Student: How does a small helical binder grip a site made largely of loops, where prolines and leucines lie among exposed backbone groups? The target is a DUF3299 domain-containing protein from Phenylobacterium sp., and the binder has 64 residues.

Target: MSPLRRLLVILPLWLGLGGWTFPSQDLNVEPPQWQGGHIESLDPMWNLLNEAHVAVDRKRGAMVASFPGDLQQLNGRVMKVEGFILPLETGSEMRHFALTRRNSGCPFCPPNLPTEAVEVTLLKPIKMGPELVTITGTMTLRTSSDAGLFYEMRNAKAE

Starting binder: SKEEYKKLLDEVKELMRKTPSAFGKAMELAKKDPEVAMEVMVRLTFIKFDLQYIIVLLEQEINK

Structure prediction before any mutation:
Amino acid sequence: MSPLRRLLVILPLWLGLGGWTFPSQDLNVEPPQWQGGHIESLDPMWNLLNEAHVAVDRKRGAMVASFPGDLQQLNGRVMKVEGFILPLETGSEMRHFALTRRNSGCPFCPPNLPTEAVEVTLLKPIKMGPELVTITGTMTLRTSSDAGLFYEMRNAKAE
Amino acid sequence: SKEEYKKLLDEVKELMRKTPSAFGKAMELAKKDPEVAMEVMVRLTFIKFDLQYIIVLLEQEINK
């Protein structure tokens, strides 16, 4: 059998799996919505960040994470992540906040997992807003955090 | 017992599920009266972090 025939057989299996796991075939699908706006980010980066394993270290009173090898490769790299602002400080402008996968004000949404937050420090502040933002910055992985913030982006810029 | 910890976990998860309503109302108030509403959102943020800690702690205890 030619290599091309093997590839054609594989294609039906992928289409079958994709067909029942895909809610839409439209290339320009907007994120799901509720009256207060979008409910979650569709950025596939969140799936990679969710591979971390999280536990509590009772002796330290802190949450701890372990990172698989593919996730470890992000440490020190410039990354781009889309999410919602979860404020960590008061004020009209923000340089320091958590970026989350799911909108924290959506009463019908599942809560963000511990791995669905990135602590962000911007070079220039932005105004607080309820909509999705895209952040580019240098990713740092932390194995321990009192607040359970295992991902940090420093020297970051909002788009 | 595991059953007592499972009941407690269910109650803590219910508290977590209710936080978005208050957060969303604070977000709406912040558009026109931001001072107190922003502080409410920050404090709710740290309440959510503490609830996450408790949930993970209880799941560990149940799975021992």

Tutor: It has to cover greasy surface without stranding polar groups that give up water. Every structure and outcome here is computed, not measured. Each step changes the parent, the best design so far.

Student: Does V42→F/F49→Y, on the binder's second helix, reduce affinity?

Tutor: Yes, predicted affinity falls sharply. In the parent, V42 lies against target residues P87 through T90, and F49 against target L86, L88, A147 and L149. The variant has no reliable pose, so crowding is only a guess. Both changes are dropped.

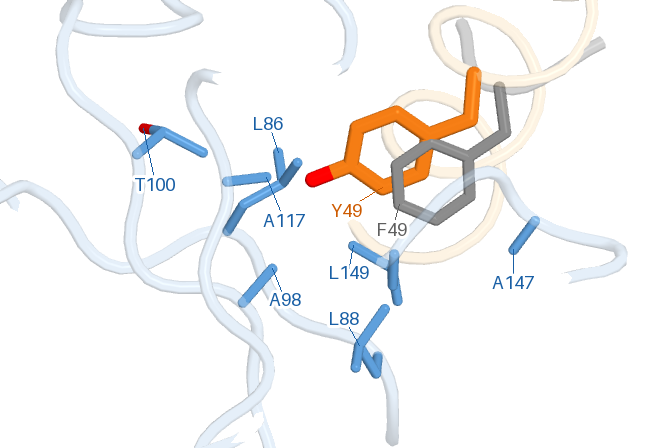
F49→Y laid onto the parent's pose near target L86, L88 and L149, with the old side chain gray, the new orange and target residues blue. In every panel, a dashed line is a polar contact in that particular model; a bond that most other predictions lack is treated as absent in the text.

Student: What affinity change is expected for P20→L/S21→D/Q52→L/L57→F?

Tutor: None to speak of, so the parent stays. On the first helix, L20 trades target G105 and C106 for S104, P107 and P111, while D21 leans on target P107. L52 loses a hydrogen bond to target N112's backbone, and F57 keeps leucine's partners. Gains and losses may cancel.

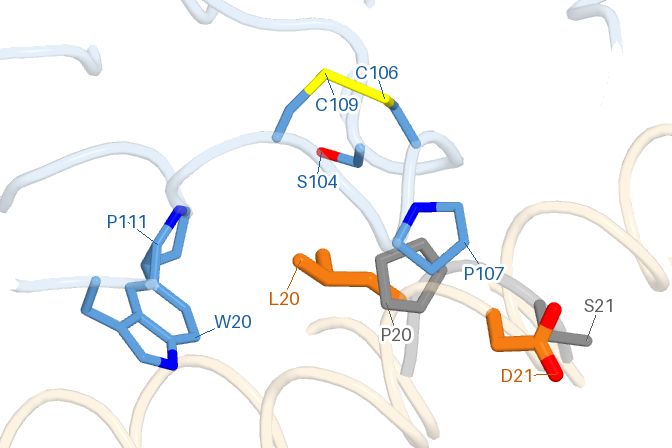
P20→L/S21→D, with the old binder laid onto the new pose, near target S104, P107 and P111.

Student: Does T45→S bind more tightly than the parent?

Tutor: Yes, it is predicted to, and it becomes the parent. Serine lacks threonine's methyl group but still touches target L86 and hydrogen-bonds to target P87's backbone. The unchanged contacts don't explain the gain.

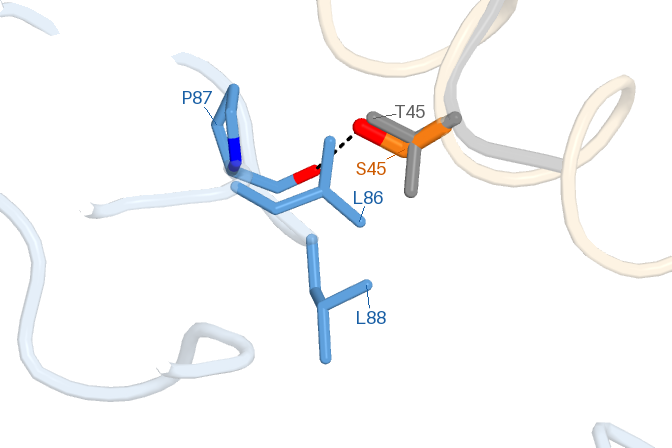
T45→S beside target L86, P87 and L88.

Student: Is binding gained or reduced with F46→Q/F49→L/Y53→F/V56→D?

Tutor: Greatly reduced, in the prediction. Q46 lets go of target L88, L49 retains only target L149, and F53 loses target V56 and G61. D56 puts a charge against target M63, where valine offered a nonpolar surface. Any of these could contribute, and the set is discarded.

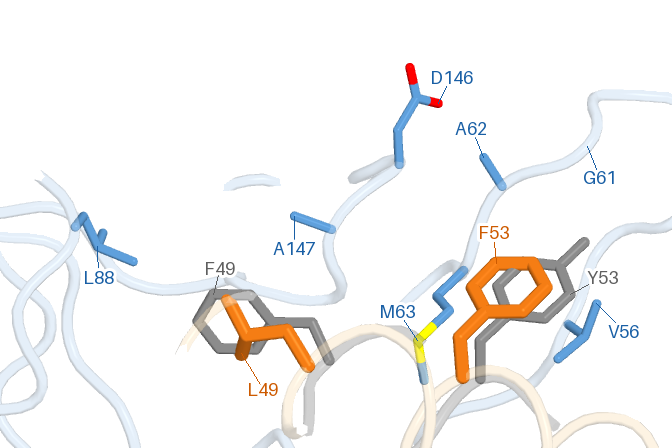
Y53→F/F49→L near target V56, A62, M63 and L88.

Student: Does F23→D/F49→Y/V56→I/Q60→L weaken binding?

Tutor: Yes, predicted binding drops steeply, with no trustworthy pose. The parent, which stays, uses F23 to cover target L86, P87, S104 and G105, and Q60 to bond to target V56's backbone. Aspartate is a poor substitute for a ring, and leucine's side chain cannot hydrogen-bond, but four changes share the blame.

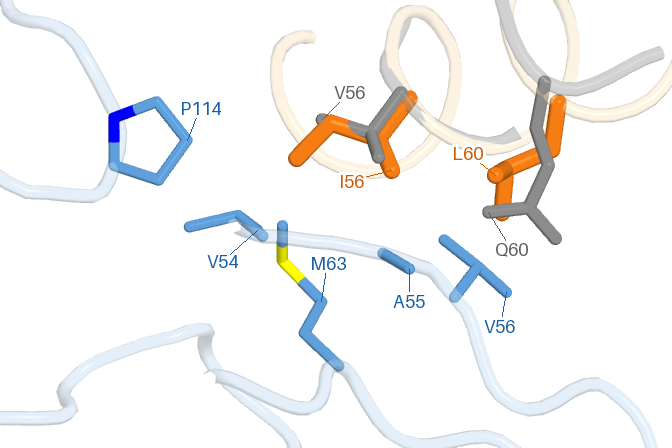
V56→I/Q60→L laid onto the parent's pose near target A55, V56 and M63.

Student: What is expected from F49→Y alone?

Tutor: A decrease in affinity, so it is rejected. Tyrosine keeps target L86, A147 and L149 but loses L88. Its hydroxyl probably sits poorly in this nonpolar patch, which may have contributed to both earlier losses involving Y49.

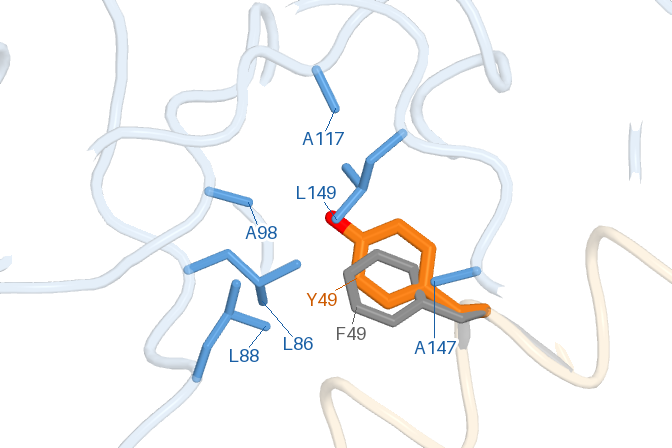
F49→Y among target L86, L88, A147 and L149.

Student: Does F46→Y bind more tightly than the parent?

Tutor: No, modelled binding is essentially unchanged, and F46 stays. Either ring rests on target L88, so the hydroxyl seems tolerated here.

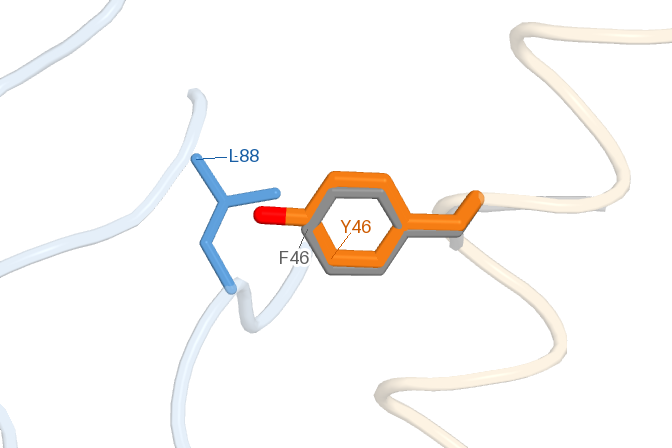
F46→Y beside target L88.

Student: Is binding gained or reduced with P20→Q/K48→I/F49→L/Q52→N?

Tutor: Gained, by prediction, and all four carry forward. Q20 touches target S104 and P111 and hydrogen-bonds to the backbone of target C106 and C109, which proline cannot do with its ring. That may outweigh the losses: I48 and N52 give up backbone bonds to target S104 and N112 respectively, and L49 keeps only target L149. No change is isolated, though.

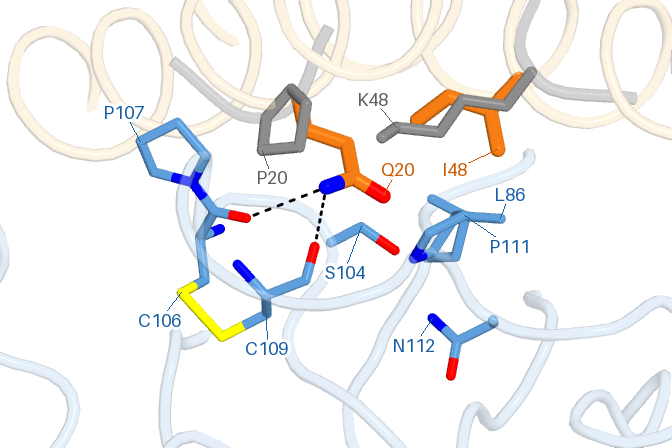
P20→Q/K48→I near target L86, S104, C106 and C109.

Student: Does M16→V/Q20→E/E39→T/V42→I reduce affinity?

Tutor: Yes, computed affinity falls heavily, so the parent stands. E20 loses both backbone bonds, plausibly because a carboxylate cannot donate hydrogen bonds as an amide does. V16 still meets target P111, but T39 leaves target T90 and I42 loses target L88. A new salt bridge from binder E61 to target R58 doesn't compensate.

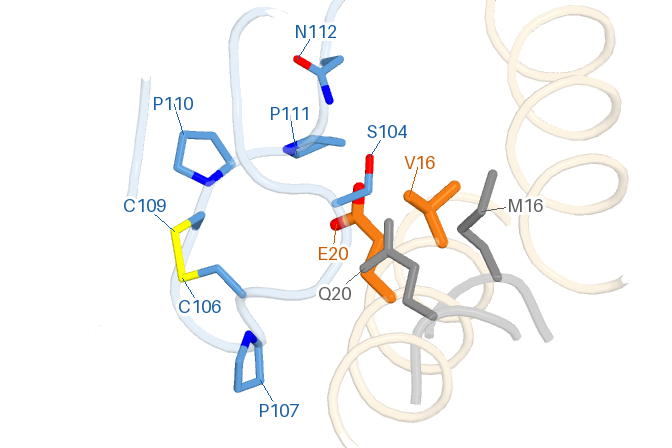
Q20→E/M16→V near target C106, C109 and P111.

Student: What affinity change is expected for R17→Q/E39→D/L49→V/V56→T?

Tutor: A decrease, and none is kept. Q17 gains a bond to target C109's backbone, but the shorter D39 only grazes target T90, and V49 swaps target L149 for A147. T56 loses target V54 and brings a hydroxyl to a greasy spot. Poorer packing may be the cost.

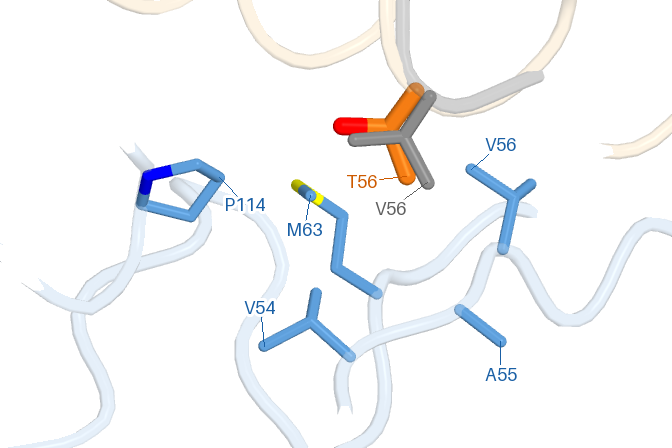
V56→T near target V54, A55, V56 and M63.

Student: Does Q20→V bind more tightly than the parent?

Tutor: No, predicted binding is far weaker, and no dependable pose emerges. Q20 stays. Valine cannot make the amide's bonds to target C106 and C109. Yet proline and leucine gave workable poses in earlier backgrounds, so valine's branching next to the backbone may also matter.

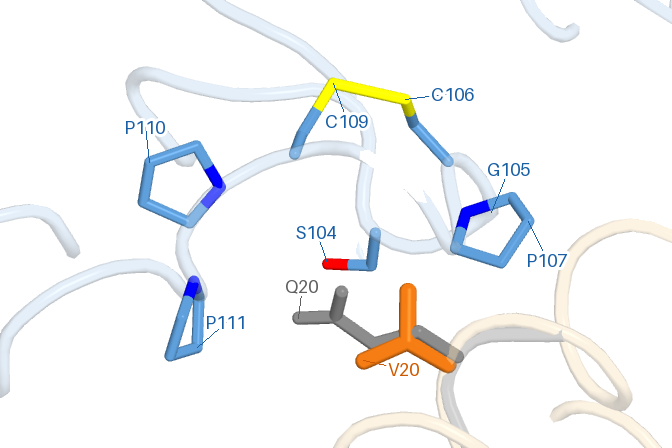
Q20→V laid onto the parent's pose near target S104, C106, C109 and P111.

Student: Is binding gained or reduced with K6→R?

Tutor: Neither, in the model, so K6 remains. Both side chains are positive, and neither makes lasting contact with the target from this early part of the first helix.

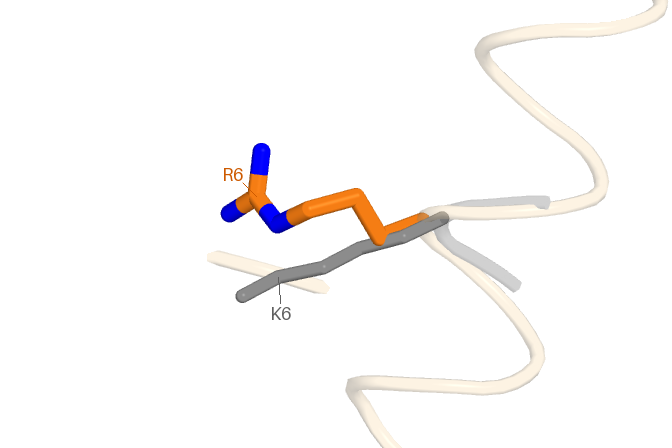
K6→R, with no target residue near enough to draw.

Student: Does N52→T reduce affinity?

Tutor: No, predicted affinity seems steady, and N52 is retained. Both small polar residues rest on target P114, which binder V56 now also touches, to no evident benefit.

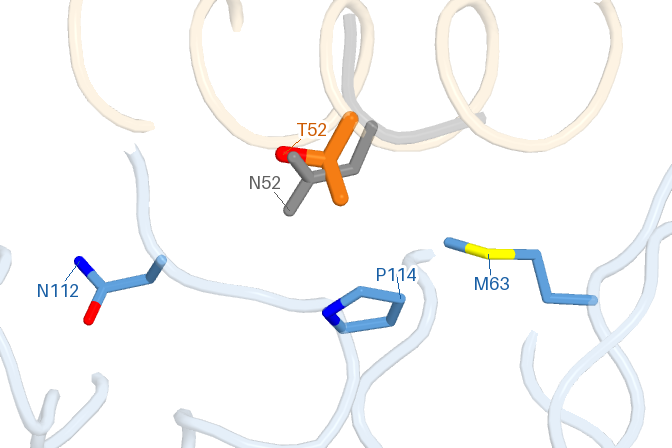
N52→T near target M63, N112 and P114.

Student: What is expected from M27→Q/E28→Q/M38→F/M41→V?

Tutor: A large decrease in affinity, so the parent holds. F38 keeps target M128 but exchanges P87 for G91 and S92; a rigid ring may fit less well than flexible methionine. Q27 still meets target P130, though with a polar group, V41 stays on target P87, and Q28 loses a faint touch on target W34 and Q35. The cause isn't isolated.

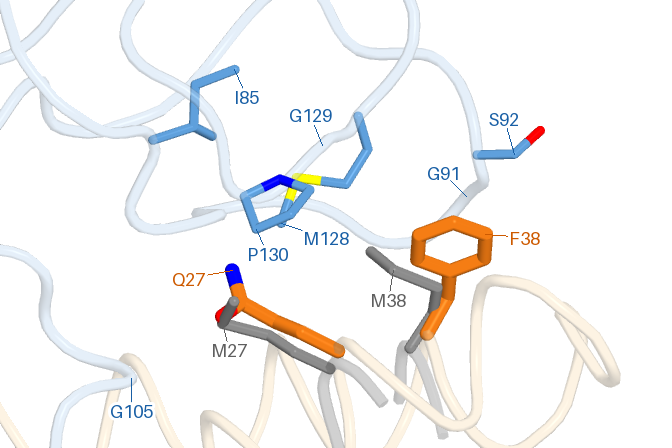
M38→F/M27→Q near target G91, S92, M128 and P130.

Student: Does G24→T/K31→D/N52→G/Q60→N bind more tightly than the parent?

Tutor: No, it is modelled as much weaker and is set aside. T24 gains target W34 and a bond to target G105's backbone, but D31 drifts from target Q35. G52 scarcely reaches target P114, and glycine tends to destabilize helices. The shorter N60 loses the bond to target V56, while binder M38 loses target P87 and M128, suggesting a shifted fit.

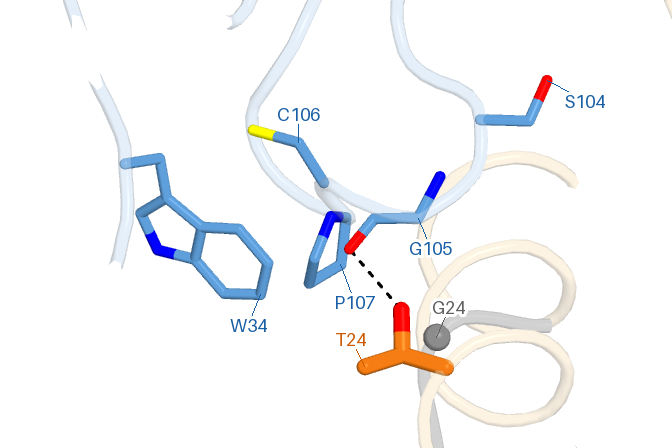
G24→T near target W34, S104 and G105.

Student: Is binding gained or reduced with F46→Y/I55→Y?

Tutor: Gained, according to the prediction, making this the parent. Y55 reaches target L113, where isoleucine had no lasting contact. Y46 still rests on target L88 and now bonds to its backbone, and binder N52 bonds to target N112's backbone. F46→Y alone was neutral on an earlier parent, which points toward Y55 or the pairing.

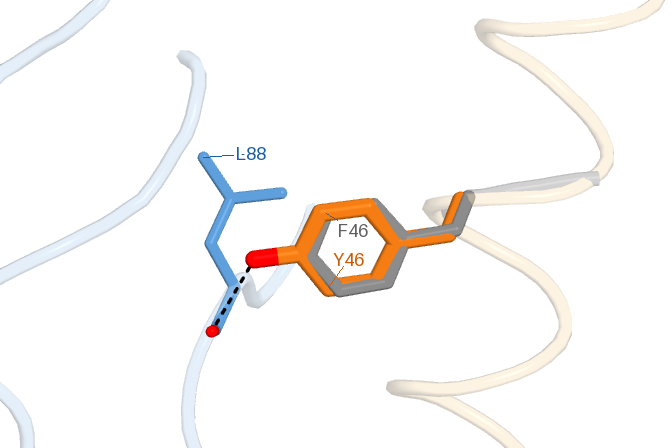
F46→Y against target L88.

Student: Does L49→F/N52→S reduce affinity?

Tutor: No, computed affinity holds about level, and the parent stays. F49 adds target L88 and A147 to leucine's L86 and L149. However, S52 loses the bond to target N112 and only brushes P114, and binder Y46 loses its backbone bond. Extra packing may be offsetting lost hydrogen bonds.

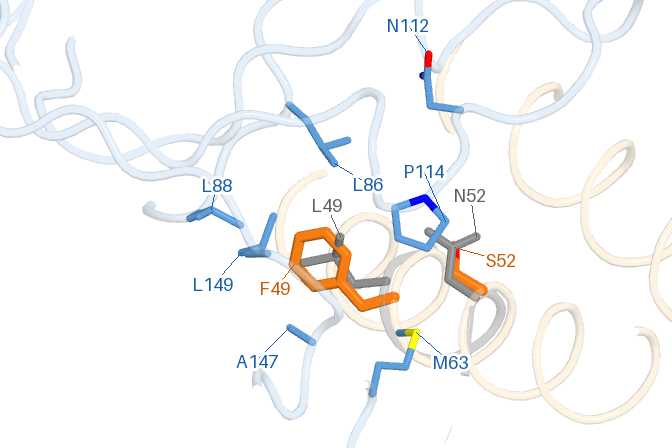
L49→F/N52→S near target L86, L88, N112, P114 and L149.

Student: Which design comes out best overall?

Tutor: The one carrying P20→Q/T45→S/F46→Y/K48→I/F49→L/Q52→N/I55→Y. It is predicted to bind far better than the start, with a confidently modelled interface.

Final binder: SKEEYKKLLDEVKELMRKTQSAFGKAMELAKKDPEVAMEVMVRLSYIILDLNYIYVLLEQEINK

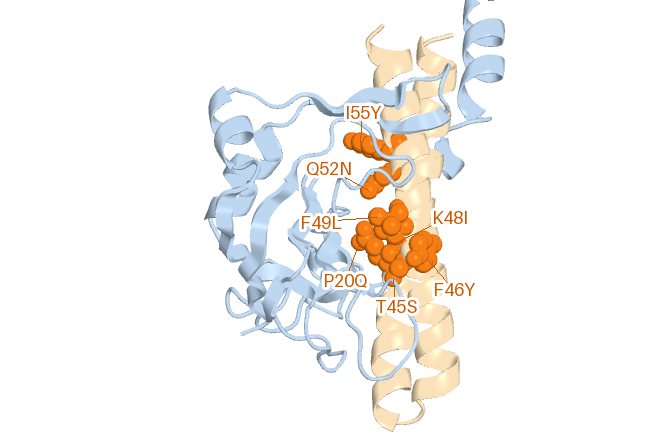
The final complex, with the target pale blue, the binder pale orange and side chains that differ from the start as orange spheres.

Student: So what does this target want from a binder?

Tutor: The predictions favor nonpolar packing accompanied by hydrogen bonds to the target's backbone. On the binder's first helix, that means glutamine at 20 for target C106 and C109, with F23 covering target L86 and P87. On the second, they favor serine at 45, an aromatic ring at 46, and leucine or phenylalanine at 49. Tyrosine at 55, reaching target L113, looks useful alongside Y46, while position 52 tolerates several side chains.

Binder M38, V42, Y53, V56 and Q60 also carry the interface, though they were only replaced in groups. The clearest things to avoid are valine at 20 and tyrosine at 49. More tentatively, the predictions disfavor acidic residues at 20, 23 and 56, and bulkier ones at 38 and 42.